Substitutions in a minibinder against a barstar family protein

The target was a barstar family protein from Pseudomonadota.

Target sequence: MIDAIEAKGIAEECRRSGWLVIVLSEKIASKNQFFDAVRDNCPLDPPLQSNRSWDALADSLWSGLDEVDNERIVIFWPDSDRMVAAEPDAYAIATDIFEDLCASLADSNVTASRAKILLVFKIKN

Starting binder: SREERRAALVFHLSALARLLIMAQGRLDALDDDEDEDRRQLEGIIAELEEAVAEVERRMEAVEREQ

Folding the sequences together gives this model.
Amino acid sequence: MIDAIEAKGIAEECRRSGWLVIVLSEKIASKNQFFDAVRDNCPLDPPLQSNRSWDALADSLWSGLDEVDNERIVIFWPDSDRMVAAEPDAYAIATDIFEDLCASLADSNVTASRAKILLVFKIKN
Amino acid sequence: SREERRAALVFHLSALARLLIMAQGRLDALDDDEDEDRRQLEGIIAELEEAVAEVERRMEAVEREQ
Repeated sequence: MIDAIEAKGIAEECRRSGWLVIVLSEKIASKNQFFDAVRDNCPLDPPLQSNRSWDALADSLWSGLDEVDNERIVIFWPDSDRMVAAEPDAYAIATDIFEDLCASLADSNVTASRAKILLVFKIKN
Repeated sequence: SREERRAALVFHLSALARLLIMAQGRLDALDDDEDEDRRQLEGIIAELEEAVAEVERRMEAVEREQ
């Protein structure tokens, strides 16, 4: 985890260097809020119609990220300590989805486009 | 002021250092059979290292202002 001041500096450097910078909504504390944050801030294909299926979120997000032109992507996850405290099982699933995305987008044998580098920063507040 | 510009360069350097730590972590996590992915990530790390060197050169220039 990094603090908000560090995250701002990293995001500014990433924007300067041409990374796609995605910042999730603040104060995520639940599965429902995590789905809303992803829907609001991330490329998705197809768009999410509900907040129920983790598999649908993972697949939609993978396809959305694979389709962008950017080869370098960073996601900032603010207030992740709220979700750990309130819904630890949902936090674990969300964390696993991001780790799986980092691995699968990096694998040029799996992607429809060139391999991509995804970094995910969790921000403490 | 000179001190403000130096502080901005230090902040910039700390952001680059954090990106390097994360990128190195991704590199360390790659399987041995992902050679093209490894080369691509090594390229990103090399670009970040060059950016660090440039920031360090700018810091040296600020220090030489008398």

All structures and effects described here were computed by a predictive model, not measured, and real binding may differ.

The first step changed binder arginine 26 to tryptophan, in the first helix, where the arginine lay against target Cys102 and Leu119. With tryptophan present, the predicted hold on the target loosened greatly. The binder could no longer be placed reliably, perhaps because a rigid ring fitted poorly where a flexible chain had been. The starting design remained the reference, the best so far and the basis for the next variant.

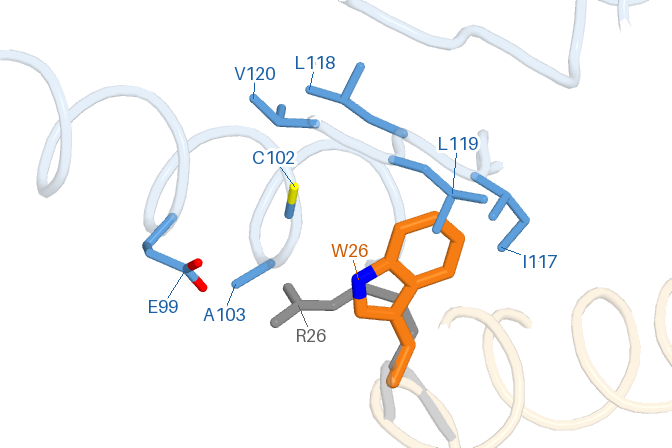
Arginine 26 (gray) to tryptophan (orange), overlaid on the reference pose, with target residues including Cys102 and Leu119 in blue. The close-ups each come from a single predicted structure, whose polar contacts are dashed; the discussion ignores those that don't recur across predictions.

Next came leucine 19 to lysine with arginine 26 to proline. The leucine had nestled among target Ile10, Glu13, Cys14 and Phe121. Judged against the reference, the pair gave much weaker predicted binding. No trustworthy pose emerged. Either a charge in a largely nonpolar pocket or a proline within a helix could have been responsible.

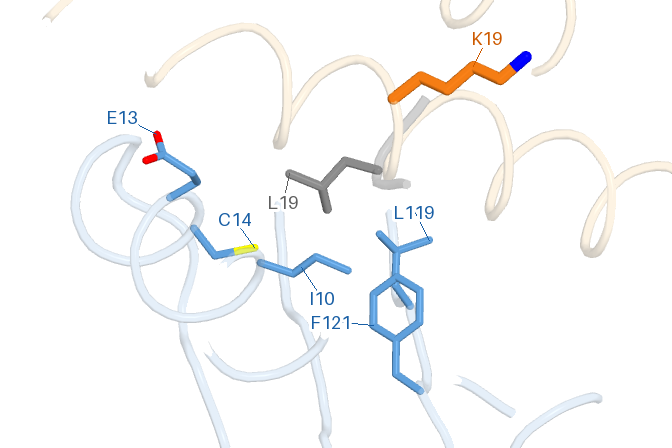
Leucine 19 to lysine, among target Ile10, Glu13, Cys14 and Phe121.

Histidine 12 to threonine replaced a side chain hydrogen bonded to target Glu13. What this did, in the model, was reduce binding sharply. The binder's position became uncertain, and threonine may simply have been too short to reach the glutamate.

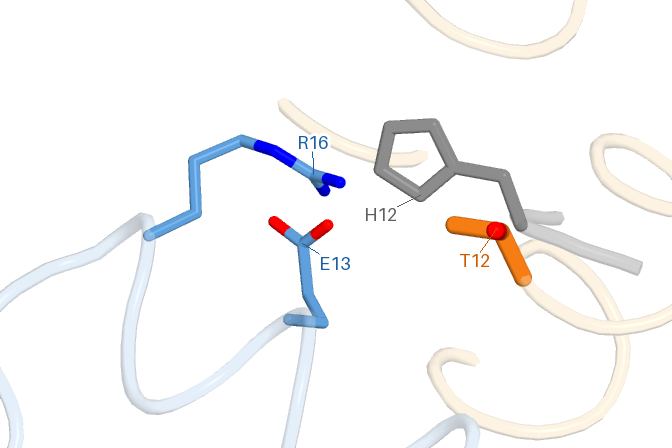
Histidine 12 to threonine, beside target Glu13 and Arg16.

Alanine 15 to glutamate was paired with arginine 26 to tyrosine. The alanine had sat against target Gly9 and Ile10. Were the binder to take on both, the expected result would be a loss of binding. The new contacts could not be read with confidence. Glutamate plausibly crowded a spot suited to a methyl group, although the tyrosine could also have contributed.

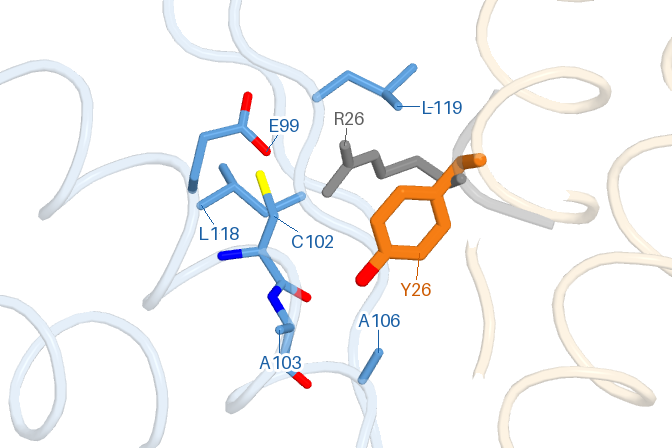
Arginine 26 to tyrosine, overlaid on the reference pose near target Cys102, Ala106 and Leu119.

In the binder's second helix, glutamate 36 to aspartate shortened a side chain that only grazed target Ser108. With aspartate there, the predicted hold tightened, and this variant became the reference. The aspartate had no persistent partner on the target, so its contacts did not explain the gain.

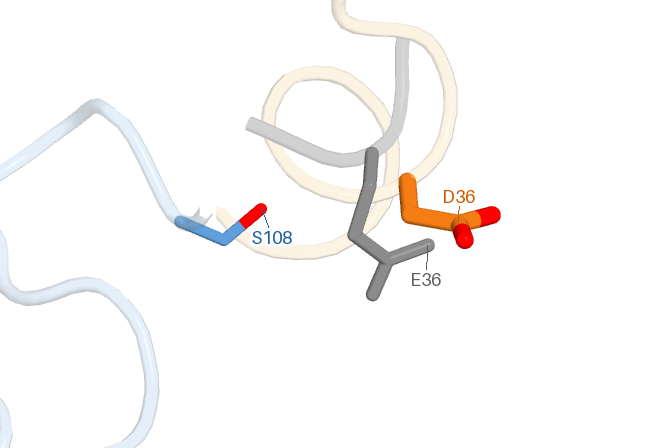
Glutamate 36 to aspartate, near target Ser108.

Methionine 22 to tryptophan enlarged a first-helix residue that rested on target Leu119 and Phe121. Compared with the new reference, it conferred greatly diminished binding in the model. There was no dependable pose, which suggested that this nonpolar patch accommodated a slim, pliable chain better than a bulky ring.

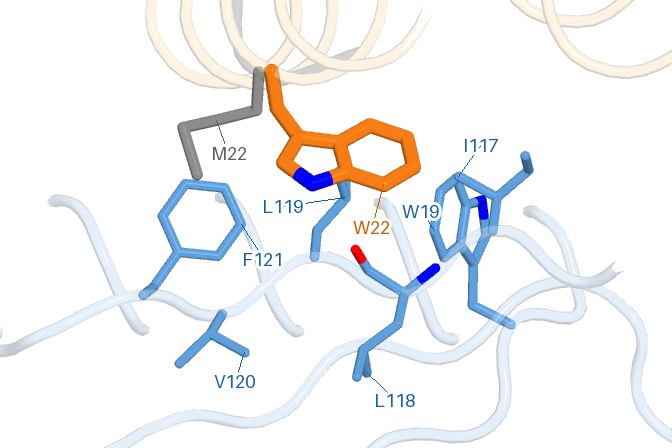
Methionine 22 to tryptophan, overlaid on the reference pose by target Trp19, Leu119 and Phe121.

Leucine 19 to valine trimmed the residue lodged among target Ile10, Glu13, Cys14 and Phe121. Its computed effect was to reduce binding. The valine touched only target Cys14 and Trp19, and binder Arg18 lost target Ile2, although some contacts formed elsewhere. Valine probably lacked the reach to fill the pocket, so being nonpolar was not enough.

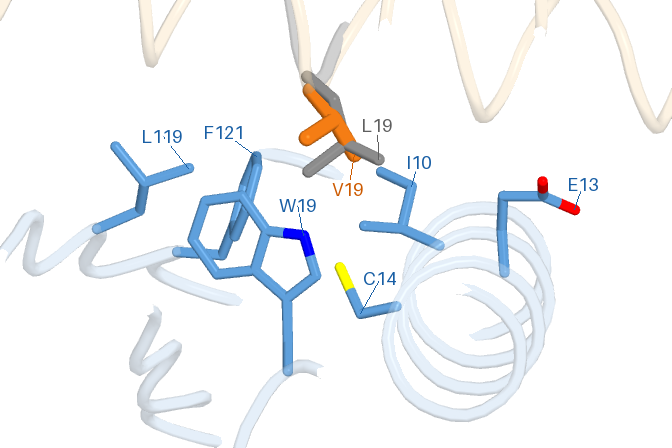
Leucine 19 to valine, with target Ile10, Cys14, Trp19 and Phe121.

The following step combined leucine 16 to serine with isoleucine 44 to asparagine. The leucine had leaned on target Glu13, and the isoleucine, from the second helix, on target Arg72 and Ile117. Adopting both would, by prediction, cost a great deal of binding. The model settled on no clear arrangement. Both helices presumably lost nonpolar packing, but their shares could not be separated.

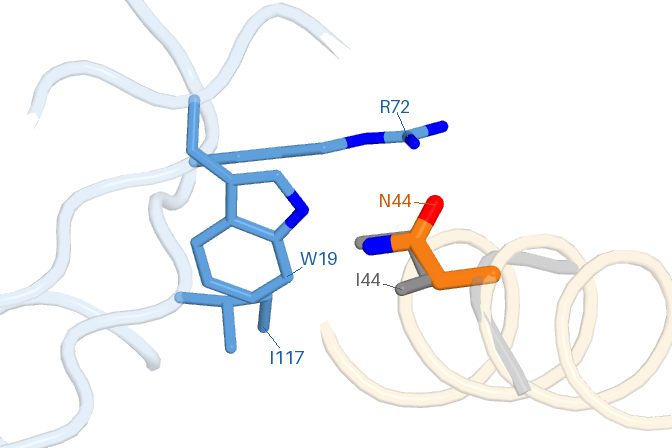
Isoleucine 44 to asparagine, overlaid on the reference pose near target Trp19, Arg72 and Ile117.

Histidine 12 to tyrosine put a larger ring in place of the hydrogen-bonding partner of target Glu13. With tyrosine present, the modelled grip slackened markedly. The placement was unreliable, and the hydroxyl may have projected too far to reproduce the histidine's bond.

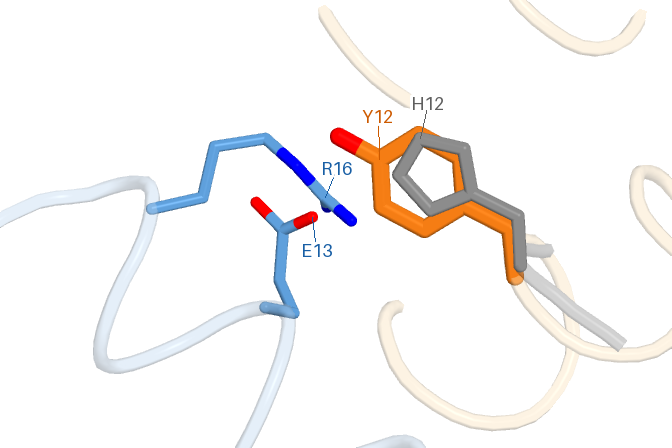
Histidine 12 to tyrosine, overlaid on the reference pose beside target Glu13 and Arg16.

Methionine 22 to phenylalanine came together with glutamate 34 to aspartate. The methionine had covered target Leu119 and Phe121, while the glutamate, in the binder's loop, lay near the similarly charged target Asp107. Against the reference, predicted binding was much poorer. No convincing complex formed. The loop kept its negative charge, and a ring at position 22 was again a suspect, though it was not tested alone here.

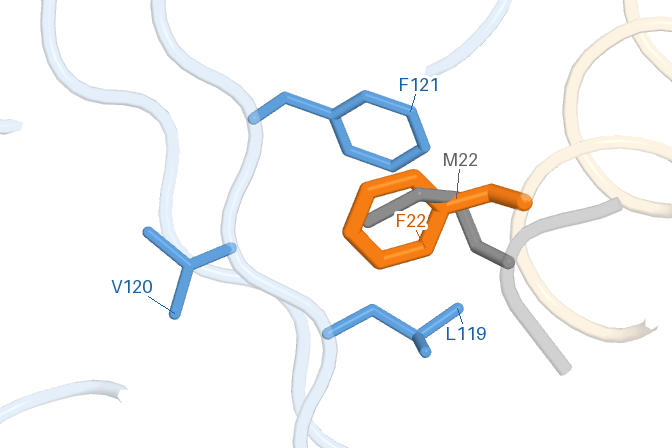
Methionine 22 to phenylalanine, by target Leu119, Val120 and Phe121.

Arginine 18 to serine altered a first-helix residue that formed a salt bridge with target Glu6 and lay across target Ile2, Ile10 and Phe121. What the substitution did was cut predicted binding severely. The pose was left in doubt, probably because serine could supply neither the charge nor the long packing surface.

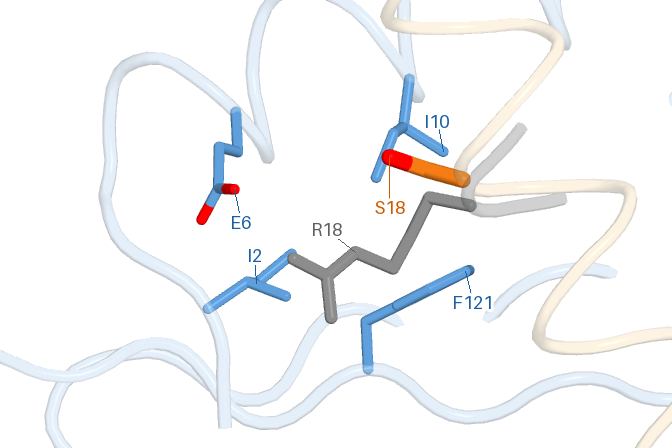
Arginine 18 to serine, with target Ile2, Glu6, Ile10 and Phe121.

Phenylalanine 11 to tryptophan widened the ring lying on Ile5 and Gly9 of a target helix. Were the binder to carry it, a large loss of binding would be expected. No firm contacts could be assigned. Glycine leaves a shallow hollow on a helix, and this one may have suited only the smaller ring.

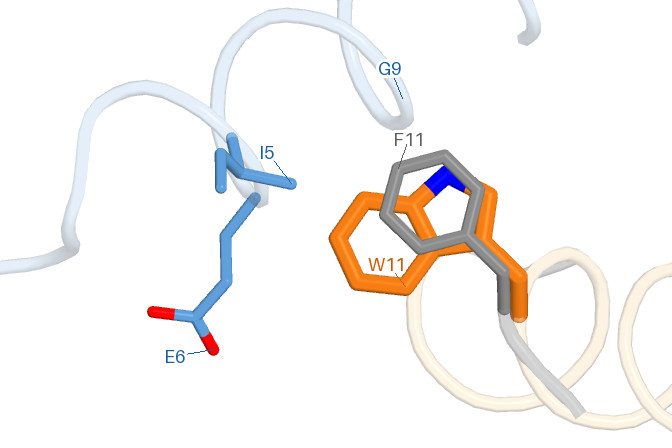
Phenylalanine 11 to tryptophan, against target Ile5, Glu6 and Gly9.

Histidine 12 to tryptophan returned to the position bonded to target Glu13. With this substitution, the computed hold became far looser. The binder again lacked a well-defined position. Threonine, tyrosine and tryptophan can all donate a hydrogen bond, so histidine's particular size and geometry seemed to matter.

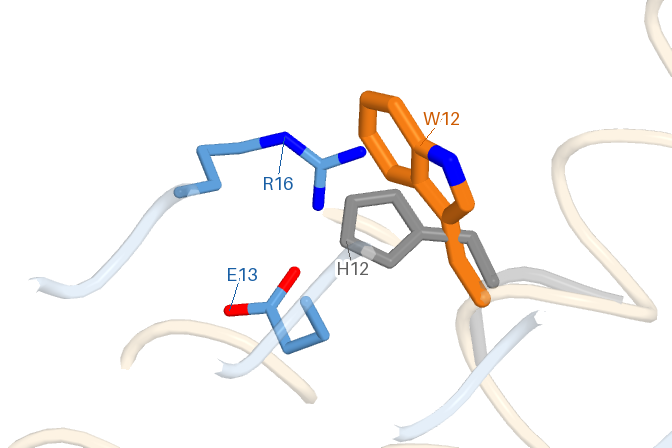
Histidine 12 to tryptophan, overlaid on the reference pose near target Glu13 and Arg16.

Aspartate 35 to arginine and aspartate 37 to glutamate were made together at the start of the second helix. Binder Asp35 had no lasting target contact, while binder Asp37 hydrogen bonded to target Ser108 and sat close to target Asp107. Judged against the reference, the pair conferred greatly improved predicted binding and was carried forward.

The arginine found no stable partner, and the glutamate rested on target Ala106. Neither it nor binder Glu34 now lay near target Asp107. Binder His12 gained contact with target Arg16, and binder Asp36 bonded to target Ser108. Binder Arg26 exchanged a salt bridge it had made with target Glu99 for a hydrogen bond to the backbone of target Leu118. Relief of charge repulsion was a plausible cause, but neither substitution could be credited alone.

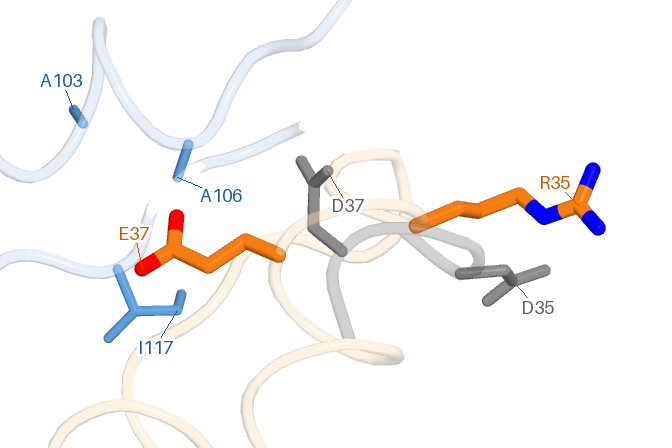
Aspartate 37 to glutamate and aspartate 35 to arginine, with the earlier binder overlaid on the new pose near target Ala103, Ala106 and Ile117.

Aspartate 36 to tryptophan then replaced the side chain bonded to target Ser108. What this did was boost predicted binding, making the variant the new reference. The ring spread over target Ala106, Ala115, Lys116 and Ile117, while binder Gln40 lost its hydrogen bond to the backbone of target Ala115. The added nonpolar packing apparently outweighed the lost polar bonds.

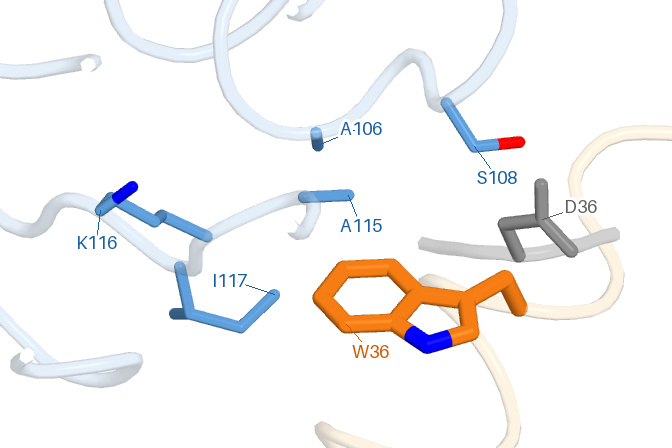
Aspartate 36 to tryptophan, among target Ala106, Ser108, Ala115, Lys116 and Ile117.

Phenylalanine 11 to isoleucine was combined with isoleucine 44 to tyrosine. The phenylalanine had covered target Ile5 and Gly9, and the isoleucine had met target Trp19, Arg72 and Ile117. Taking on both would be expected to weaken binding. Binder Ile11 made no consistent contact, the tyrosine lay instead on target Ile10, Leu119 and Phe121, and binder Trp36 lost target Ala106. Either the missing ring at 11 or the relocated packing at 44 might have accounted for this.

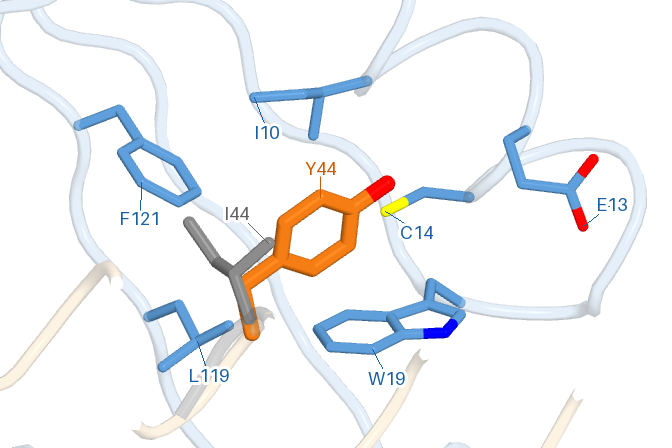
Isoleucine 44 to tyrosine, with the earlier binder overlaid on the new pose by target Ile10, Trp19, Leu119 and Phe121.

Methionine 22 to tryptophan was also tried with isoleucine 44 to methionine. The original residues touched target Leu119 and Phe121, and target Trp19, Arg72 and Ile117, respectively. With both substitutions present, the predicted hold loosened greatly. The binder adopted a different pose, with the tryptophan hydrogen bonded to target Glu6 and lying against target Ile10 and Phe121, and the new methionine on target Trp19, Leu119 and Phe121. The shift was consistent with a ring fitting badly at the original site, though position 44 may have played a part.

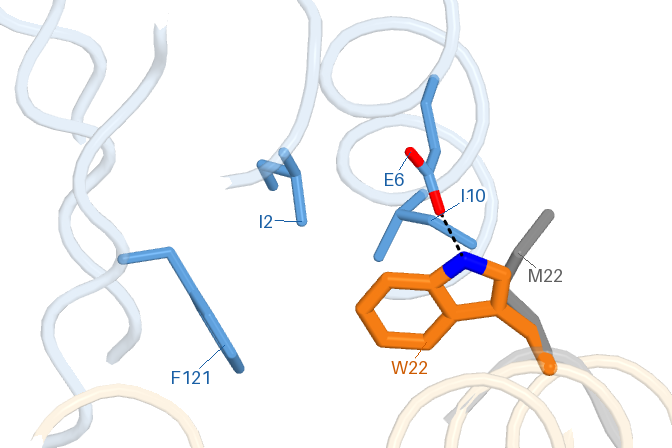
Methionine 22 to tryptophan, with the earlier binder overlaid on the new pose near target Ile2, Glu6, Ile10 and Phe121.

The best design overall carried Arg35, Trp36 and Glu37, the tryptophan having superseded the earlier aspartate. It was predicted to bind far better than the start, with a confidently modelled interface.

Final binder: SREERRAALVFHLSALARLLIMAQGRLDALDDDERWERRQLEGIIAELEEAVAEVERRMEAVEREQ

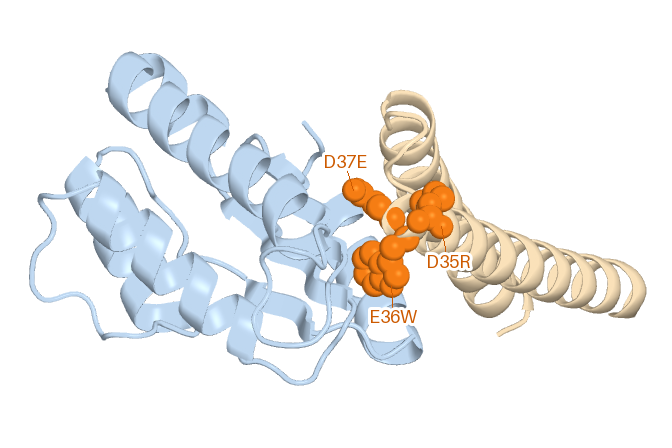
The final complex, with the target pale blue, the binder pale orange and the side chains that differ from the start as orange spheres.

For this target, the predictions favored a closely fitted first helix in the binder. That meant Phe11 over target Ile5 and Gly9, a small Ala15 against target Gly9 and Ile10, Leu16 on target Glu13, and Leu19 and a flexible Met22 around target Phe121. Polar anchors flanked this core, with binder His12 bonded to target Glu13 and Arg16, binder Arg18 to target Glu6, and binder Arg26 to the backbone of target Leu118. On the second helix they favored a broad aromatic at 36, with Glu37, Gln40, Leu41 and Ile44 gathered around target Ile117, and Glu47 paired with target Arg72. Binder positions 15, 16, 35, 37 and 44 were varied only in pairs, and 40, 41 and 47 not at all, so their preferences remained less certain.

The predictions disfavored bulky rings at binder positions 22 and 26, tryptophan at 11, a shorter or charged residue at 19, serine at 18 and every replacement tried for His12. More tentatively, they favored keeping the binder's acidic side chains away from target Asp107.